Nanobody mutants against a MecI family transcriptional regulator

The target is a MecI family transcriptional regulator from Micrococcales.

Target sequence: MGELERKIMDLLWDADGSLSAQEIREALVDGDASKPDTYPAITTILTVLKRLQRKDLLIRLGSKRPYRYSPSRPRAEHMASLMHEVLQASSEREAVLAMFVSNVGSSDTETLRRLLREQAG

Starting nanobody sequence: EVQLVESGGGLVQPGRSLTLSCAASGFTVIISFMGWYRQAPGKQRELVAAINGGRRLYADSVKGRFTISRDNAKNSIYLQMNSLRPEDTALYYCAARLPLGKDLYWGQGTQVTVSS

Backbone model:
């Protein structure tokens, strides 16, 4: 996912509801007022939104302009789906899991142990 | 198997209200996305209201007139439609996505007709 795509998704995940393309552009500018000319034109944002929608990362509300957009999934669910896809696509699931577990920090290790114990219940 | 069954459609006069219901079965976990789509003849299906990750979302065309709600005890969602207009005439579908699932499950649709 490209840098602009990530910024747009973060804005949508952090919003209280849905945003229009113009509201997204304004939020990019308002979030960094020192660099307003470096943010994309509205037409570029619309192009990226169409791409994100085709990837099923966004849902669009309504049938008339201006359209409003919201993430297809909450941030945590999206991240979990990426992890699941990587594991399901790999013929080396055990190796991938072993390398992941070997590199987690101590707090994530404690969280994993707790969640696995609860699942085993 | 996952099933969604809509009800509550009908013929009403402009300015009146209807409540649509969608009963869900075959789900073993709380669904993070459930929504109401509508499709008028010759038009594309459009999302008009949704509950997604605890967030309530509305298309601008229905905001302030339609309210989505959820009753976990009845495993159901509802769409309260107030101040109905002829433009709201459509086949209304309930849709849901399982956690981590890619595909939407769809109900059969319930017809709403707003006419004098």

All structures and binding outcomes here are computed predictions, and none comes from an experiment.

1. The Arg55 to Phe mutant looks like a large step backward in predicted binding from the parent sequence, meaning the best design so far, here the starting nanobody. In the binder's CDR2 loop, Arg55 hydrogen bonds to the backbone of target Leu12, Trp13 and Ala15 and to target Ser70, while resting against Asp16 and Gly17. The mutant has no reliable bound structure. A phenyl ring lacks arginine's hydrogen bond donors, so it probably cannot hold this network together.

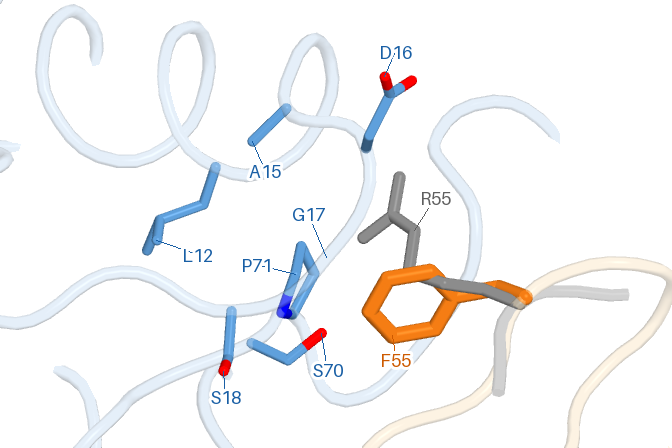
Binder Arg55 (gray) to Phe (orange), overlaid on the parent pose, with target residues in blue, including Leu12, Ala15, Asp16, Gly17 and Ser70. Dashes in these pictures mark polar contacts in a single prediction; the text follows the consensus of the predictions, so the two can differ.

2. For this binder, Leu100 to Ser is predicted to hinder binding severely. Leu100, in CDR3, lies against Ala80 and Ser81 of a target helix, and its backbone hydrogen bonds to target Glu77. The mutant cannot be placed on the target with confidence. Serine has the same backbone groups, so the likely cost is the missing nonpolar bulk.

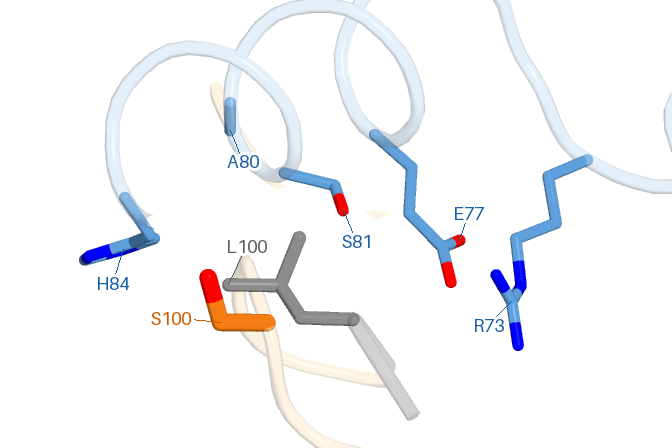
Binder Leu100 to Ser, near target Glu77, Ala80, Ser81 and His84.

3. Leu100 to Asp, modelled against the target, gives a large loss in affinity. Aspartate is branched like leucine, yet no dependable complex emerges. It would bring a charge to the patch on target Ala80 and Ser81, close to the acidic Glu77. Together with serine, this suggests that the site prefers a hydrophobic side chain.

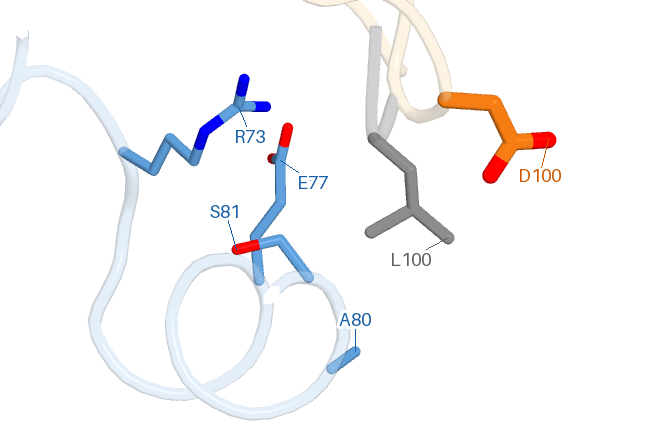
Binder Leu100 to Asp, overlaid on the parent pose, with target Arg73, Glu77, Ala80 and Ser81.

4. The Arg97 to Gly mutant looks like a major setback for computed binding. This CDR3 arginine hydrogen bonds to the backbone of target Ser72 and leans on target Arg73, despite their like charges. The mutant's binding mode is uncertain. Glycine removes the repulsion, but the lost side chain contacts and a floppier loop plausibly cost much more.

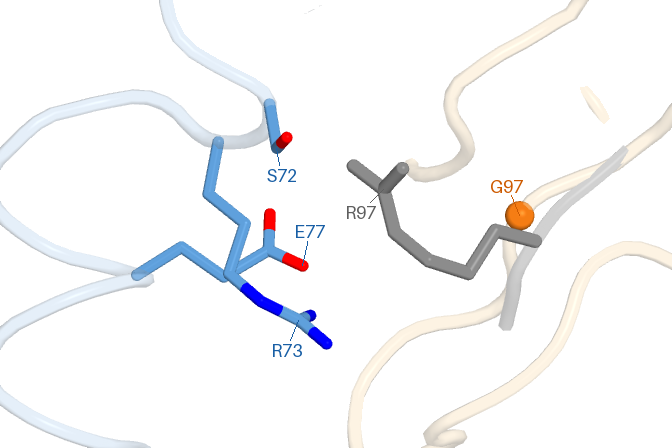
Binder Arg97 to Gly, overlaid on the parent pose, with target Ser72, Arg73 and Glu77.

5. In the binder's CDR2, Gly53 to Ile is expected to hinder binding greatly. Gly53 only grazes target Pro74, and the mutant finds no convincing position on the target. So light a contact does not explain the loss. There may be no room for a branched side chain, or the loop may need glycine's backbone freedom.

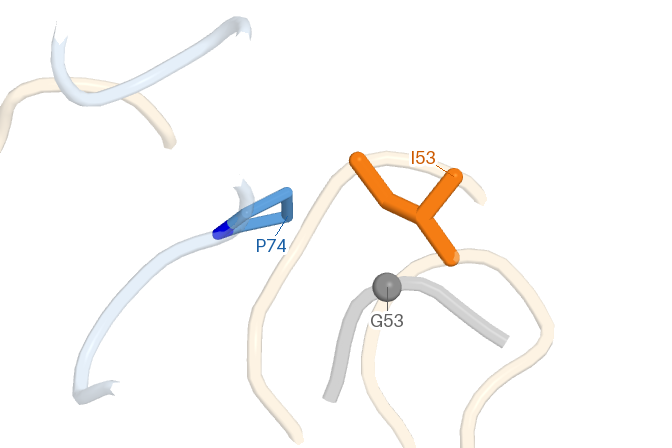
Binder Gly53 to Ile, beside target Pro74.

6. Asn52 to Asp brings a large loss in predicted affinity. Binder Asn52, also in CDR2, hydrogen bonds to the backbone of target Pro71 and Ser72. Aspartate has almost the same shape, but yields no trustworthy bound structure. A likely reason is that an amide can donate hydrogen bonds to backbone carbonyls, whereas a carboxylate cannot.

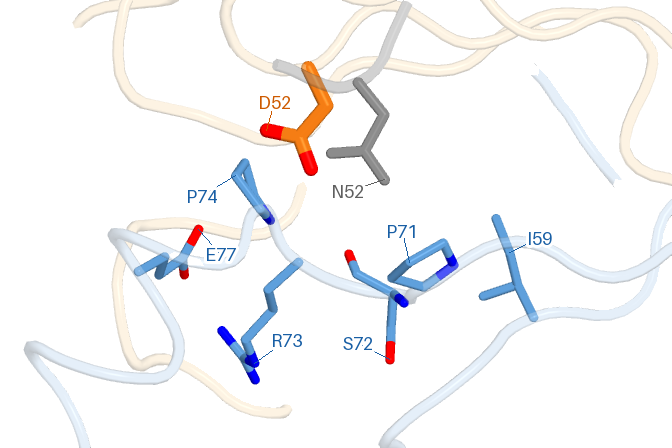
Binder Asn52 to Asp, with target residues including Pro71, Ser72, Arg73 and Pro74.

7. The Phe33 to Trp mutant looks like a long step backward in modelled binding. Phe33, in the binder's CDR1, makes only glancing contact with target Ile59. A bigger ring could in principle extend that contact, but the mutant's placement is unresolved. Perhaps the indole does not fit the available space.

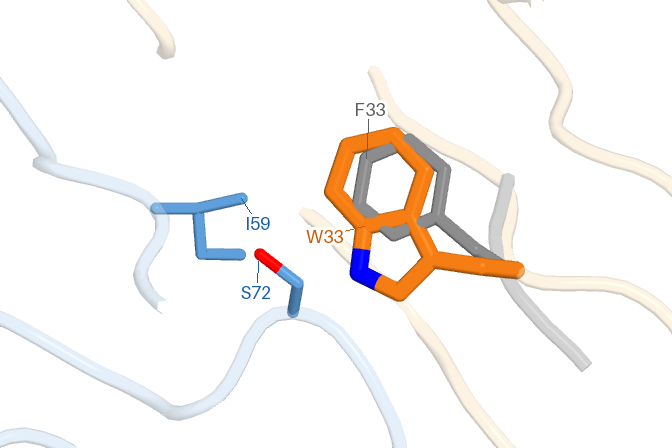
Binder Phe33 to Trp, overlaid on the parent pose, with target Ile59 and Ser72.

8. For this binder, Arg55 to Asn sharply hinders predicted binding, and no reliable complex is found. Asparagine can donate hydrogen bonds, but it is neutral and much shorter than arginine. It probably cannot reach the backbone of target Leu12, Trp13 and Ala15, so polarity alone seems insufficient here.

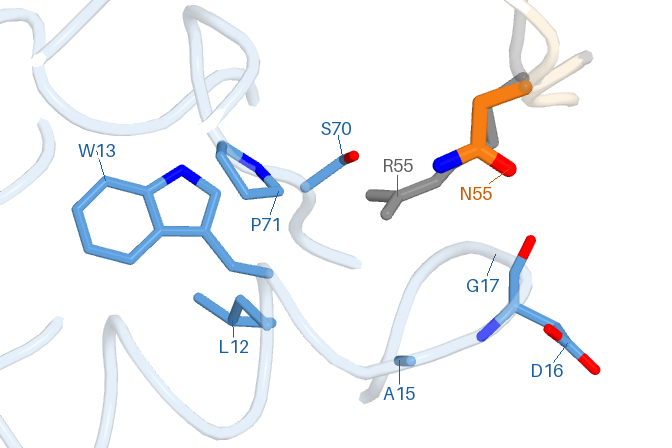
Binder Arg55 to Asn, overlaid on the parent pose, with target residues including Leu12, Trp13, Ala15 and Ser70.

9. Leu57 to Asn, computed against the target, gives a steep loss in affinity. In CDR2, binder Leu57 nestles against target Gly17 and the strand residues Leu61 and Ser70. The mutant has no well-defined binding mode. An amide of roughly leucine's size may give up water here without finding suitably placed hydrogen bond partners.

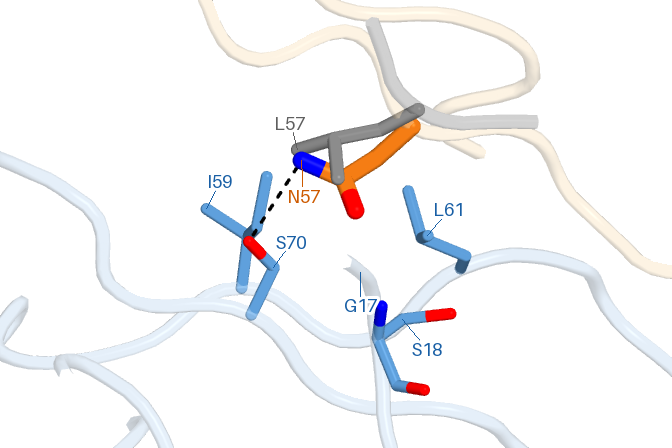
Binder Leu57 to Asn, near target Gly17, Leu61 and Ser70.

10. The Leu57 to Met mutant honestly looks much worse in the predictions. Methionine keeps the hydrophobic character that leucine presents to target Leu61, yet the complex cannot be modelled with confidence. Its longer chain may fit poorly, which would make shape matter as well as chemistry. The starting nanobody remains the parent sequence.

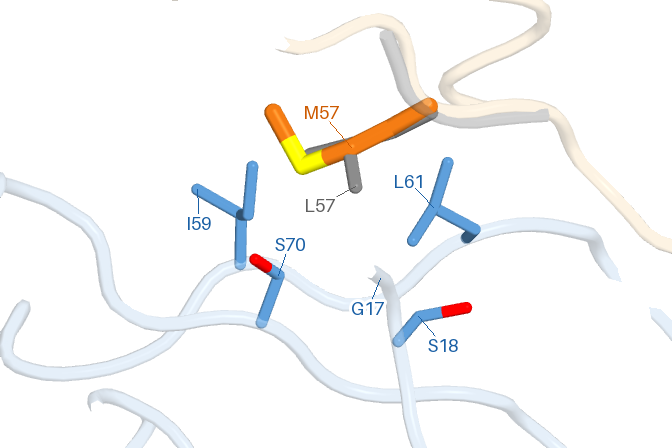
Binder Leu57 to Met, overlaid on the parent pose, near target Gly17, Leu61 and Ser70.

11. For this binder, Leu57 to Ser is predicted to help binding. Serine still touches target Leu61, gives up the contact with Gly17, and now hydrogen bonds to Ser70. Elsewhere, binder Phe33 settles against target Ile59, binder Asn52 meets target Pro74, and binder Arg55 gains a hydrogen bond to the backbone of target Gly17. Hydrogen bonds are lost between binder Ser32 and target Glu77, and between binder Asn52 and the backbone of target Pro71. Given the asparagine and methionine results, the benefit probably comes from a small side chain with a well-placed hydroxyl, which lets its neighbours seat more closely. This mutant becomes the parent sequence.

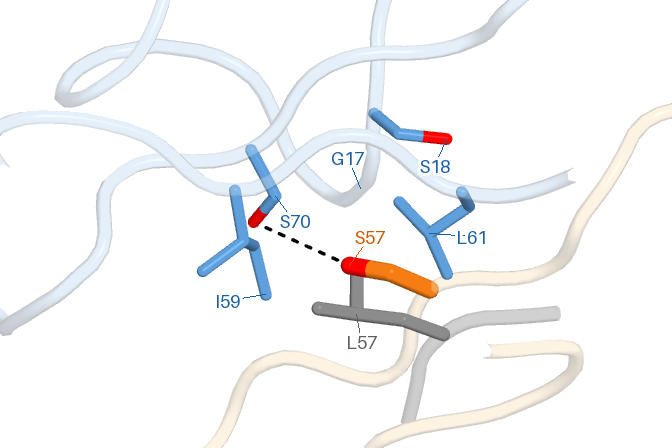
Binder Leu57 to Ser, with target Gly17, Ser18, Ile59, Leu61 and Ser70.

12. Ala59 to Asp, made on the new parent sequence, gives a large loss in computed affinity. Binder Ala59, in CDR2, rests on target Leu61. Aspartate keeps that contact, touches target Gly62 and hydrogen bonds to its backbone, while binder Asp60 loses contact with target Pro66. The added contacts may be outweighed by the cost of partly burying a charge beside the already acidic Asp60.

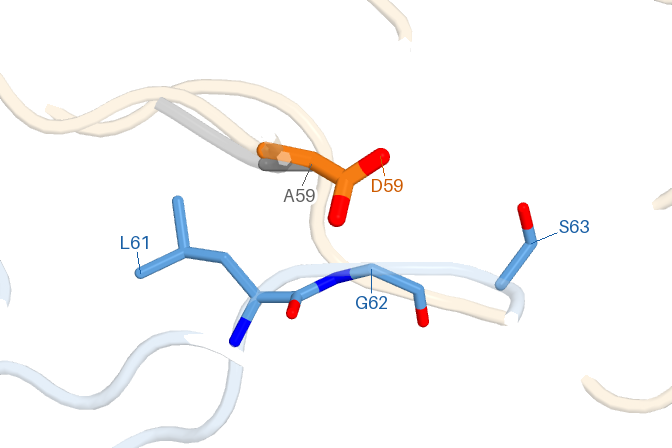
Binder Ala59 to Asp, with target Leu61, Gly62 and Ser63.

13. The Gly101 to Trp mutant looks like a big step backward in predicted binding. The backbone of this CDR3 residue hydrogen bonds to target Arg73 both before and after the mutation, and the indole adds no contact. The contacts therefore leave the result unexplained, although the loop may favor a conformation that suits glycine.

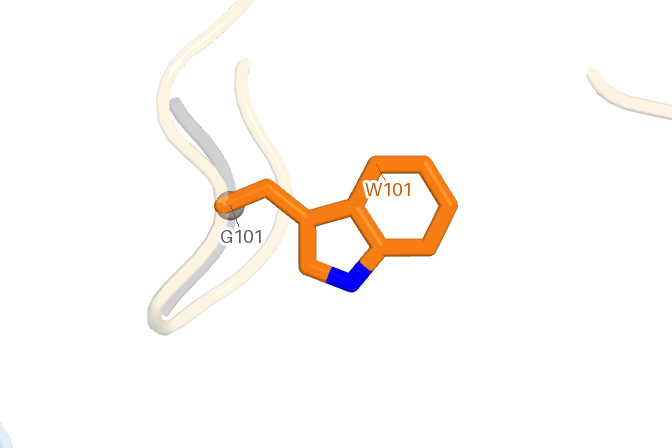
Binder Gly101 to Trp, with no target residue near enough to be drawn.

14. For this binder, Ala59 to Trp is expected to hinder binding badly. Alanine's methyl group sits against target Leu61, whereas the tryptophan mutant has no credible bound arrangement. Since both an acidic and an aromatic replacement fare poorly, the simplest inference is that this position suits a small side chain.

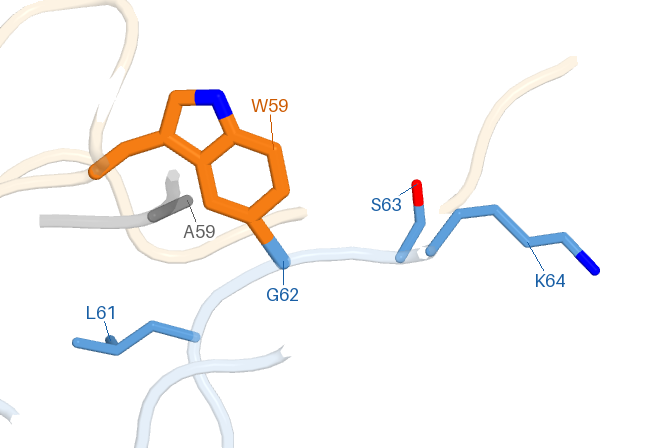
Binder Ala59 to Trp, with target Leu61, Gly62, Ser63 and Lys64.

15. Arg55 to Met, modelled against the target, gives a large drop in affinity. Methionine preserves the packing that arginine makes in the current parent sequence, against target Gly17 and Pro71. It loses the hydrogen bonds to the backbone of target Leu12, Trp13, Ala15 and Gly17. Alongside phenylalanine and asparagine, this suggests that the position needs both reach and hydrogen bond donors.

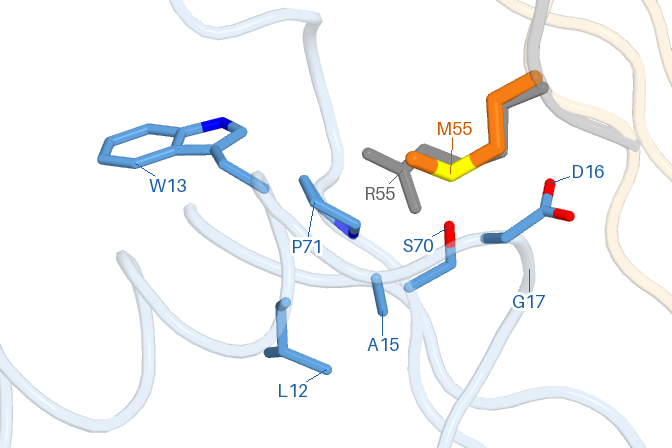
Binder Arg55 to Met, with target residues including Leu12, Trp13, Ala15, Gly17 and Pro71.

16. The Ile31 to Thr mutant looks like an improvement in predicted binding. Neither residue at this CDR1 position makes a lasting contact with the target, so the interface offers no direct explanation. Threonine keeps the branched shape while being smaller and more polar, and it may act indirectly through the loop. The mutation is kept.

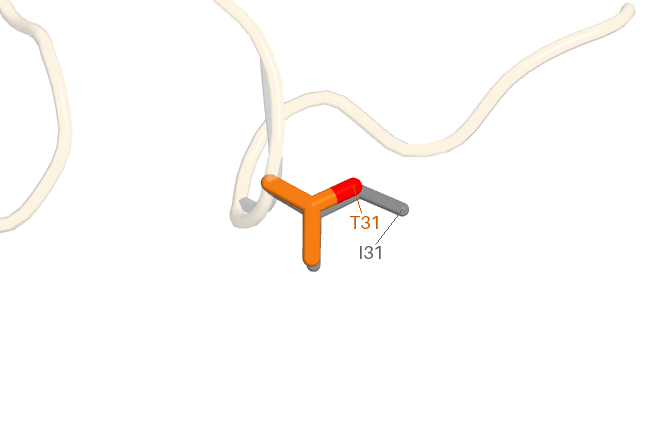
Binder Ile31 to Thr, with no target residue near enough to be drawn.

The best design of the series carries Leu57 to Ser and Ile31 to Thr. Its predicted binding is far better than that of the starting nanobody, and its interface is modelled with moderate confidence.

Final nanobody sequence: EVQLVESGGGLVQPGRSLTLSCAASGFTVITSFMGWYRQAPGKQRELVAAINGGRRSYADSVKGRFTISRDNAKNSIYLQMNSLRPEDTALYYCAARLPLGKDLYWGQGTQVTVSS

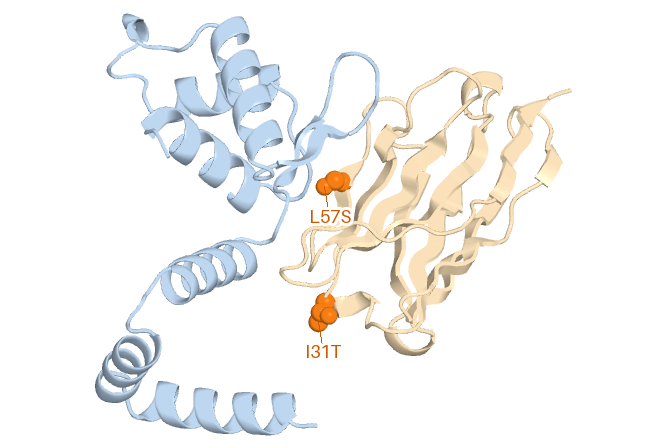
The whole final complex, with the target in pale blue, the binder in pale orange and the side chains that differ from the start as orange spheres.

The predictions favor a binder that hydrogen bonds extensively to this target's backbone. Binder Arg55 supplies long-reaching donors for target Leu12, Trp13, Ala15 and Gly17, while the amide of binder Asn52 and the long side chain of Arg97 engage the region of target Ser72. The framework contributes too, although no mutant tests it: binder Glu46 hydrogen bonds to target Ser63, binder Leu47 pairs backbones with target Gly62, and binder Asp60 forms a salt bridge with target Arg68.

Around these polar contacts, the predictions favor closely sized side chains: hydrophobic Leu100 against target Ala80 and Ser81, Phe33 against target Ile59, and small Ser57 and Ala59 over target Leu61, with the serine bonding to target Ser70. They also favor glycine at binder positions 53 and 101, and threonine over isoleucine at 31. They argue against replacing binder Arg55 or stripping the side chain from Arg97, against aspartate at 52, 59 or 100, against serine at 100, against asparagine or methionine at 57, and against added bulk at 33, 53, 59 or 101.